# Mutational series of a nanobody designed against a DUF4157 domain-containing protein

The target was a DUF4157 domain-containing protein from Gammaproteobacteria.

Target sequence: MKDLNSYLHLVVLWAKKHHDLIQEQGAELNEEGMEMARSVGVAEPERIRIMLVDEIPFQEDPVVYSLAKSVGMLSGQVSGITFGHSIYIVKACQSARLYSHEFRHVHQYEVLGSIGAFMDVYLEQVMTFGYHQAPLEKDARQFEAGP

Starting nanobody, numbered sequentially: QVQLVESGGGLVQAGGSLRLSCAASGRLPRSTVMGWYRQAPGKQRELVAAIRADGRTLYGDFVKGRFTISRGNAKNTVYLQMNSLSVEDTAVYYCAALPLYVFDVDVTEAAYYGYWGQGTQVTVSS

The two are predicted to dock like this:
Amino acid sequence: MKDLNSYLHLVVLWAKKHHDLIQEQGAELNEEGMEMARSVGVAEPERIRIMLVDEIPFQEDPVVYSLAKSVGMLSGQVSGITFGHSIYIVKACQSARLYSHEFRHVHQYEVLGSIGAFMDVYLEQVMTFGYHQAPLEKDARQFEAGP
Amino acid sequence: QVQLVESGGGLVQAGGSLRLSCAASGRLPRSTVMGWYRQAPGKQRELVAAIRADGRTLYGDFVKGRFTISRGNAKNTVYLQMNSLSVEDTAVYYCAALPLYVFDVDVTEAAYYGYWGQGTQVTVSS
Repeated sequence: MKDLNSYLHLVVLWAKKHHDLIQEQGAELNEEGMEMARSVGVAEPERIRIMLVDEIPFQEDPVVYSLAKSVGMLSGQVSGITFGHSIYIVKACQSARLYSHEFRHVHQYEVLGSIGAFMDVYLEQVMTFGYHQAPLEKDARQFEAGP
Repeated sequence: QVQLVESGGGLVQAGGSLRLSCAASGRLPRSTVMGWYRQAPGKQRELVAAIRADGRTLYGDFVKGRFTISRGNAKNTVYLQMNSLSVEDTAVYYCAALPLYVFDVDVTEAAYYGYWGQGTQVTVSS
């Protein structure tokens, strides 16, 4: 029940649900957003949709919430999260640094090929290294635009 | 890295005029909305004026044609011309910037602005 494969399955279902919601209801990038996404390696920036929210809906799923907390993700404010070409951005946290960080995650999804493939790698990394030191998070931080 | 610096505040008699300036240093996208907010003691910060990259403007209801926001041609500089000032206009005036990366953002909410100046005091005497 609580092994890595059951966590992976539940996280992927949650991610796909929100991916689809954001694709349906999210806003398109303007030219500035398109240019930034390309600058961090996104091949298909026209597919990106962004939903501006008051908070990321981790608490809707107790398993996802518990996992995020256990790997250190929730020790501070979570300002954004990416699922494929779908992104939540917390309204009050908008900045070039945040958008570029999340756009780099879009690039990582493109390289890895699917939400399932990304989450398989990502969960292994956060379980091994913790959230802050996960290689995919370190890569995204390397491509952040200035403050 | 991005800094907004206001100038032009001060003491003025009721009925008078002031021109506030805000200079942005650092890199902001051309899509950036620039705005002026004000806050009197004990009150919430309120929108005075905003100007989009395309030049379209928006004003708080209390402005009633007395203030004009404009953008400098060559630089990330924004101005607020304030005419017919009254004691109710006494406040700290803040320059603010909201970079836009997506379409259809509501620019009237102060919480969305990610960059703020330190403010300049405007005091209107009777």

All structures and effects on binding described here were computed, and none was measured in the laboratory.

(1) According to the model, isoleucine in place of Val102 and serine in place of Tyr112, both in the binder's CDR3, probably impaired recognition severely. Val102 had rested against target Ala27, Glu28, Leu29 and Ile50, and Tyr112 against target Lys91. The candidate could not be placed reliably on the target, so neither mutation could be singled out, and the starting design was retained.

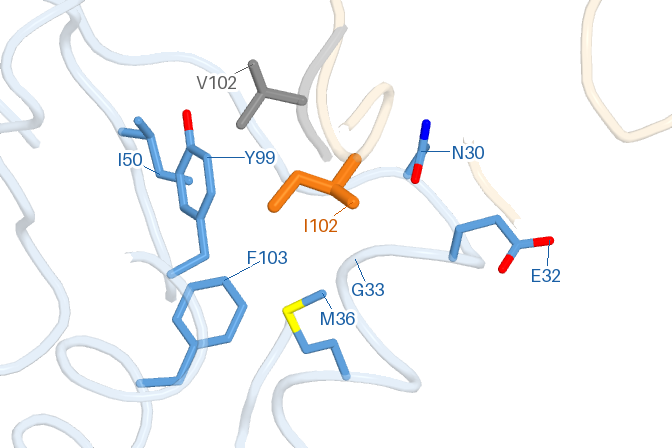
Isoleucine (orange) in place of Val102 (gray), with target residues including Asn30, Met36, Ile50 and Tyr99 (blue). Only one of the repeated predictions is pictured each time, with dashes for its possible hydrogen bonds; the text follows the consensus of the predictions, so the two can differ.

(2) With histidine in place of Arg30 in CDR1 and threonine in place of Val102, the candidate likely ranked below the starting design as a binder. Histidine, like arginine, only grazed target Glu32, and threonine kept valine's neighbours. A hydroxyl beside the nonpolar target residues Leu29 and Ile50 may have been costly, although its effect was not isolated.

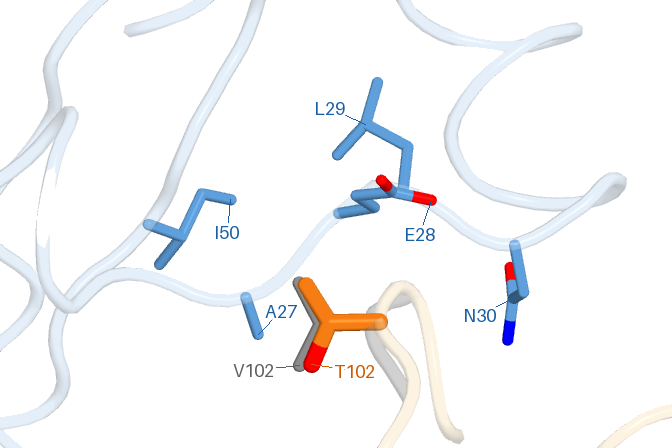
Threonine in place of Val102, with target Ala27 to Asn30 and Ile50.

(3) Isoleucine in place of Arg30, alone, was predicted to destabilize binding. Arginine had made only marginal contact with target Glu32, whereas the isoleucine backbone formed a hydrogen bond to it. These contacts did not explain the loss, though removing a positive charge near a glutamate may have mattered.

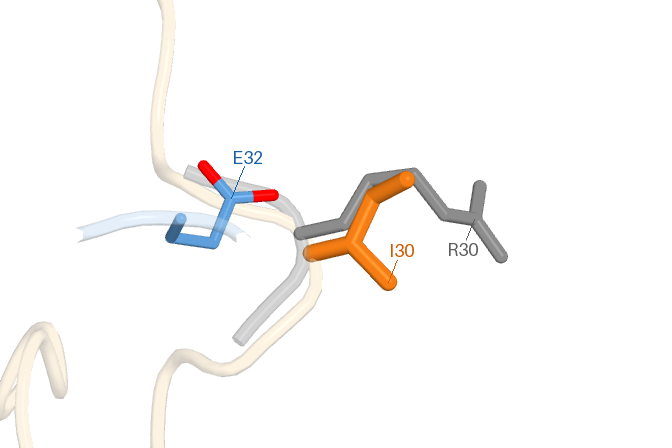
Isoleucine in place of Arg30, with target Glu32.

(4) In the candidate with valine in place of Leu98 and aspartate in place of Tyr112, predicted recognition was far poorer than in the starting design. Leu98, in CDR3, had lightly touched target Gln94, and Tyr112 had lain against target Lys91. No dependable complex emerged, despite the potential for aspartate to pair with lysine.

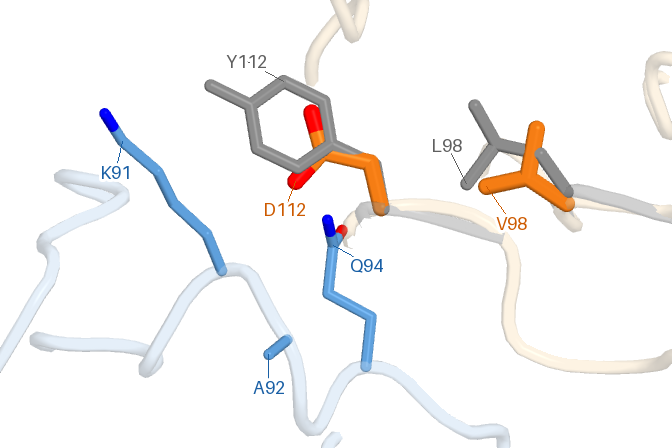
Aspartate in place of Tyr112 and valine in place of Leu98, laid onto the earlier design's pose, with target Lys91, Ala92 and Gln94.

(5) Leucine in place of Tyr101 and lysine in place of Phe103, both in CDR3, greatly enhanced modelled recognition. Leucine preserved the main-chain hydrogen bond with target Asn30 and the packing against the helical residues Glu32, Gly33, Met36 and Tyr99, giving up Ala96. Lysine preserved the main-chain bond with target Glu28 and the packing along Glu28 to Asn30, and added a salt bridge to Glu28.

Elsewhere, binder Arg30 formed a salt bridge with target Glu32, binder Pro29 shifted from Glu32 to Ala96, and binder Val102 lost contact with Glu28 and Leu29. Better charge pairing and a more compact hydrophobic side chain plausibly contributed, but their shares were unresolved. Both mutations were carried forward.

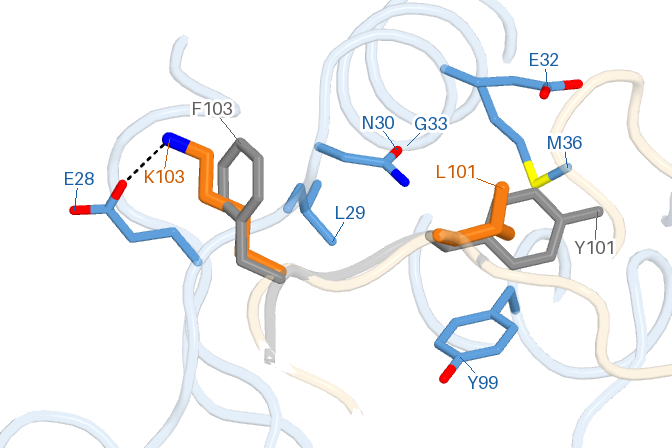
Leucine in place of Tyr101 and lysine in place of Phe103, with target residues including Glu28, Asn30, Met36 and Tyr99.

(6) With glycine in place of Arg27 in CDR1 and phenylalanine in place of Leu100 in CDR3, predicted binding fell below that of the best design so far. Position 27 remained peripheral. The backbone of Leu100 had hydrogen-bonded to target Asn30, whereas phenylalanine only skimmed Asn30, Gln94 and Tyr99. Binder Ser31 gained a bond to Asn30, but binder Pro99, Val102 and Lys103 lost some packing, suggesting that the ring unsettled the loop.

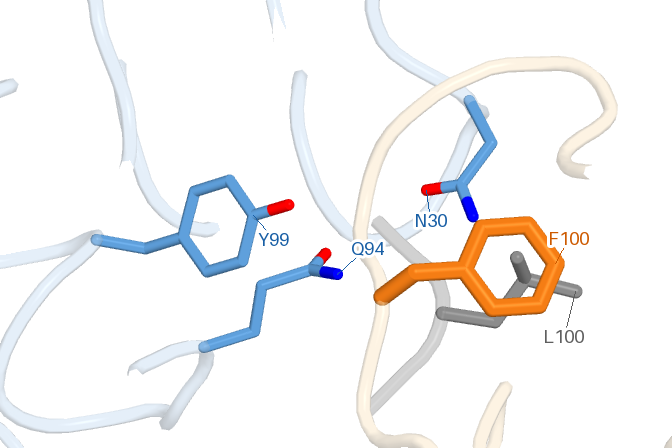
Phenylalanine in place of Leu100, with target Asn30, Gln94 and Tyr99.

(7) Phenylalanine in place of Tyr112 was predicted to be neutral for binding and was not adopted. In the best design so far, tyrosine lay against target Leu52 and Lys91 and bonded to Gln94 through its backbone. Phenylalanine did the same, implying that the hydroxyl was dispensable.

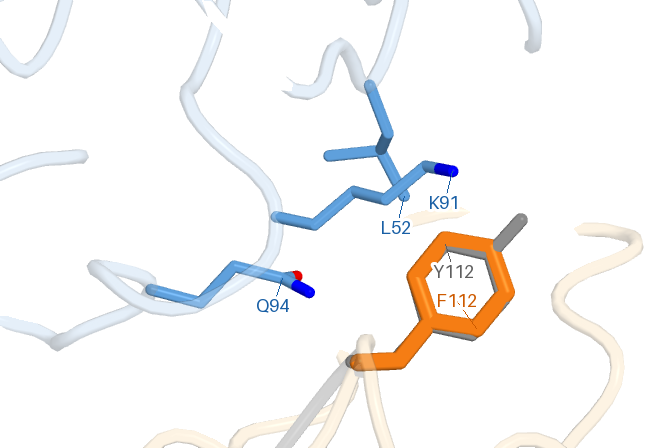
Phenylalanine in place of Tyr112, with target Leu52, Lys91 and Gln94.

(8) In the candidate with leucine in place of Pro99, computed recognition roughly equalled that of the best design so far. Packing at this CDR3 position moved from target Gln94 and Ser95 to Ser95 and Ala96. Binder Arg30 lost its salt bridge to target Glu32, perhaps offset by binder Ser31 meeting Glu32 and binder Tyr115 bonding to the Ala96 backbone. Proline was retained.

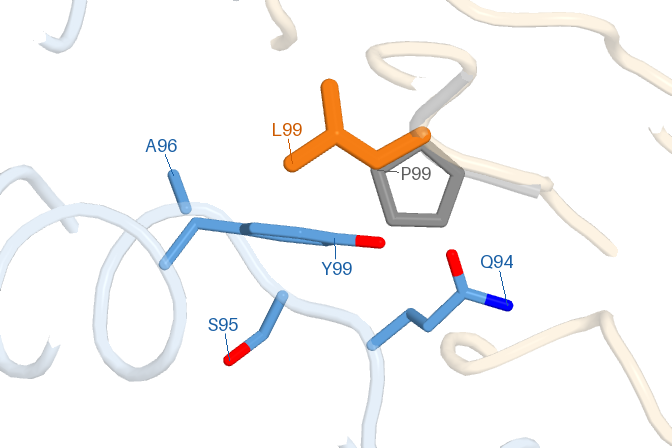
Leucine in place of Pro99, with target Gln94, Ser95, Ala96 and Tyr99.

(9) By the model's estimate, glutamine in place of Leu101 and tyrosine in place of Lys103 severely impaired recognition. No credible binding geometry was obtained. The pair replaced the nonpolar side chain beside target Met36 and Tyr99 and removed the charge facing target Glu28, and either change could have contributed.

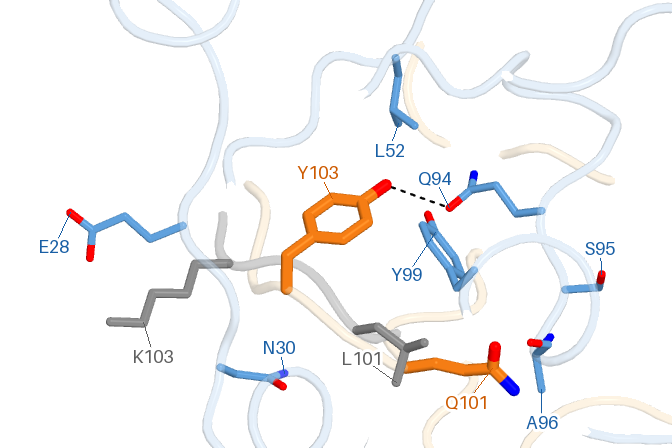
Tyrosine in place of Lys103 and glutamine in place of Leu101, with target residues including Glu28, Asn30 and Tyr99.

(10) With glutamate in place of Leu101 and asparagine in place of Tyr112, the candidate ranked far below the best design so far in predicted binding. Glutamate kept the main-chain bond with target Asn30 and bonded to the Gly33 backbone, but packed only against Tyr99. Asparagine added a bond to target Gln94 while losing Leu52 and Lys91, and binder Arg30 disengaged from target Glu32. The new hydrogen bonds apparently did not repay these losses.

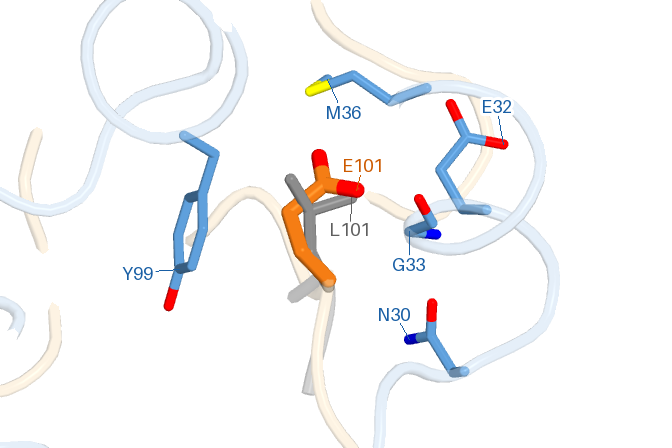
Glutamate in place of Leu101, with target Asn30, Glu32, Gly33, Met36 and Tyr99.

(11) Aspartate in place of Lys103, with isoleucine in place of Tyr112, was computed to be strongly destabilizing for binding. Aspartate lost both the salt bridge and the main-chain bond to target Glu28, consistent with repulsion between carboxylates. Isoleucine still met target Lys91 but no longer engaged Leu52 or Gln94.

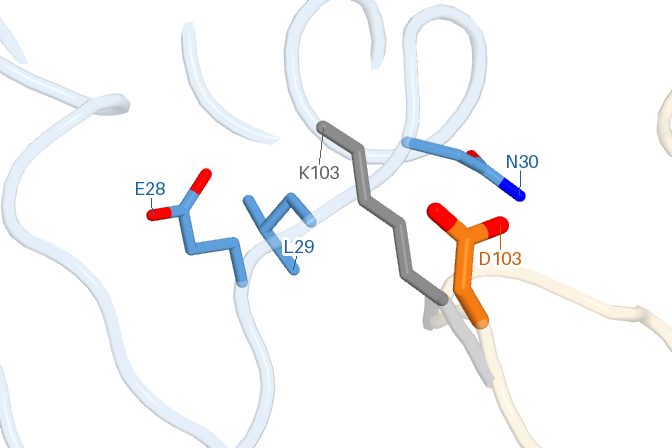
Aspartate in place of Lys103, with target Glu28, Leu29 and Asn30.

(12) In the candidate with leucine in place of Pro29 and threonine in place of Lys103, expected recognition about matched the best design so far. Leucine kept contact with target Ala96 and also reached Glu32. Threonine retained the main-chain bond with target Glu28 and exchanged the salt bridge for a hydrogen bond to that residue's backbone. A positive charge therefore seemed inessential here, at least in this pairing. Neither mutation was kept.

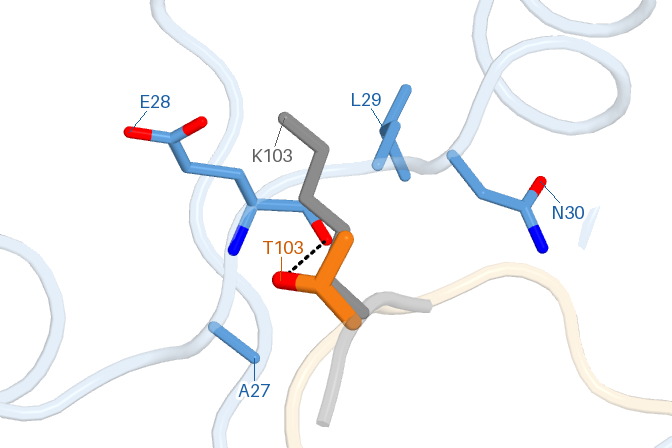
Threonine in place of Lys103, with target Ala27 to Asn30.

(13) The model indicated that histidine in place of Arg30 and glutamine in place of Tyr112 probably impaired recognition. Histidine kept the backbone bond to target Glu32 but lacked arginine's salt bridges to Glu32 and Glu35. Glutamine gained a bond to target Gln94 and lost Leu52. A new salt bridge between binder Glu109 and target Lys91 seemingly did not compensate.

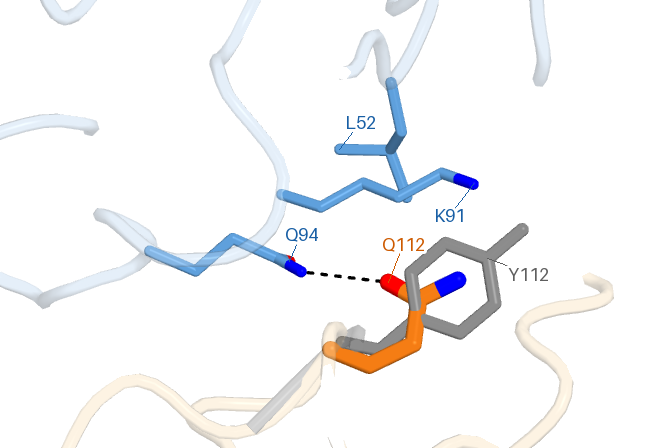
Glutamine in place of Tyr112, with target Leu52, Lys91 and Gln94.

(14) Glycine in place of Thr108, with aspartate in place of Glu109, was predicted to stabilize binding. Neither CDR3 position touched the target consistently before or after, so the contacts offered no explanation, although an effect on loop conformation was possible. Both mutations were carried forward.

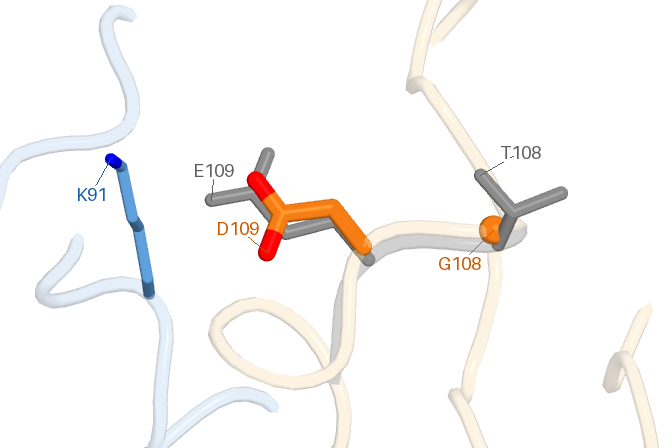
Aspartate in place of Glu109 and glycine in place of Thr108, with target Lys91.

(15) In the candidate with serine in place of Gly114, predicted recognition improved over the best design so far. Glycine, late in CDR3, had scarcely reached target Ala92. Serine settled against Ala92, Cys93 and Gln94 and hydrogen-bonded to the Gln94 backbone, probably filling a small gap beside this target loop. The mutation was carried forward.

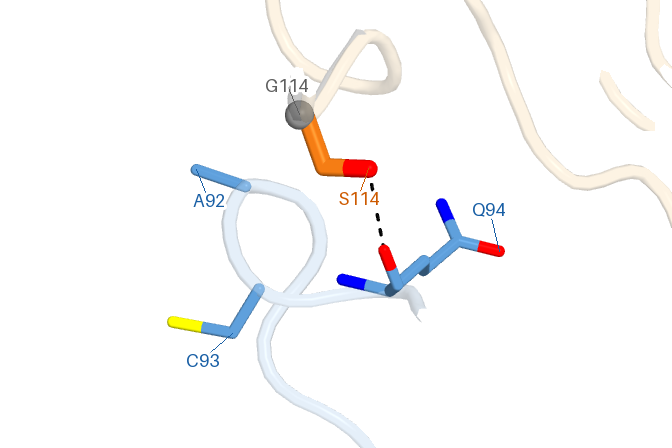
Serine in place of Gly114, with target Ala92, Cys93 and Gln94.

(16) According to the model, asparagine in place of Leu101 and tyrosine in place of Lys103 greatly impaired recognition. Leucine had rested against target Met36 and Tyr99, and lysine had paired with target Glu28. The new complex was too uncertain to interpret, but the outcome resembled that of candidate 9, which also combined an amide at 101 with tyrosine at 103.

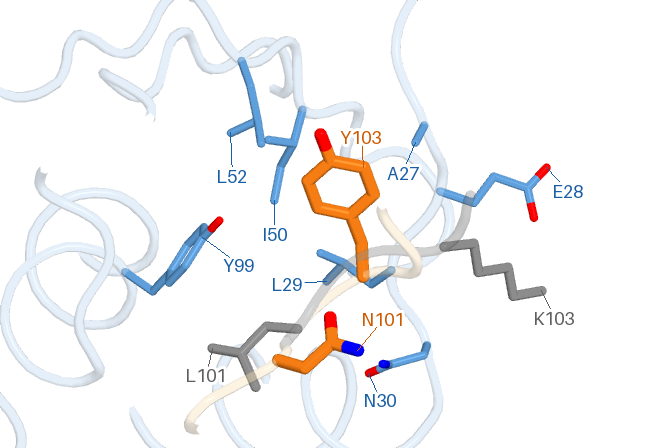
Tyrosine in place of Lys103 and asparagine in place of Leu101, with target residues including Glu28, Asn30, Ile50 and Tyr99.

The best design overall was candidate 15, carrying Leu101, Lys103, Gly108, Asp109 and Ser114. Its predicted binding was far better than that of the starting design, and its interface was modelled with confidence.

Final nanobody: QVQLVESGGGLVQAGGSLRLSCAASGRLPRSTVMGWYRQAPGKQRELVAAIRADGRTLYGDFVKGRFTISRGNAKNTVYLQMNSLSVEDTAVYYCAALPLLVKDVDVGDAAYYSYWGQGTQVTVSS

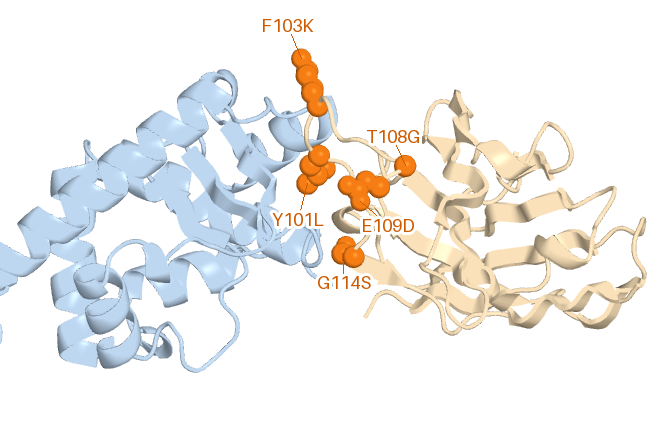
The final complex, with the target in pale blue, the binder in pale orange and side chains that differ from the start as orange spheres.

Overall, the predictions favored a CDR3 whose backbone at positions 100, 101 and 103 bonded to target Glu28 and Asn30. The preferred side chains were leucine at 101 against target Met36 and Tyr99, valine at 102 against Ile50, and lysine at 103 facing Glu28, with threonine tolerated there in one pairing. They also favored arginine at binder position 30 beside target Glu32 and Glu35, an aromatic ring at 112 against Leu52 and Lys91, serine at 114 beside Gln94, and the Gly108 and Asp109 pair.

The predictions argued against replacing binder Arg30. They also disfavored phenylalanine at 100, polar residues at 101, isoleucine or threonine at 102, aspartate or tyrosine at 103, and nonaromatic residues at 112, although each of these was examined only alongside a second mutation.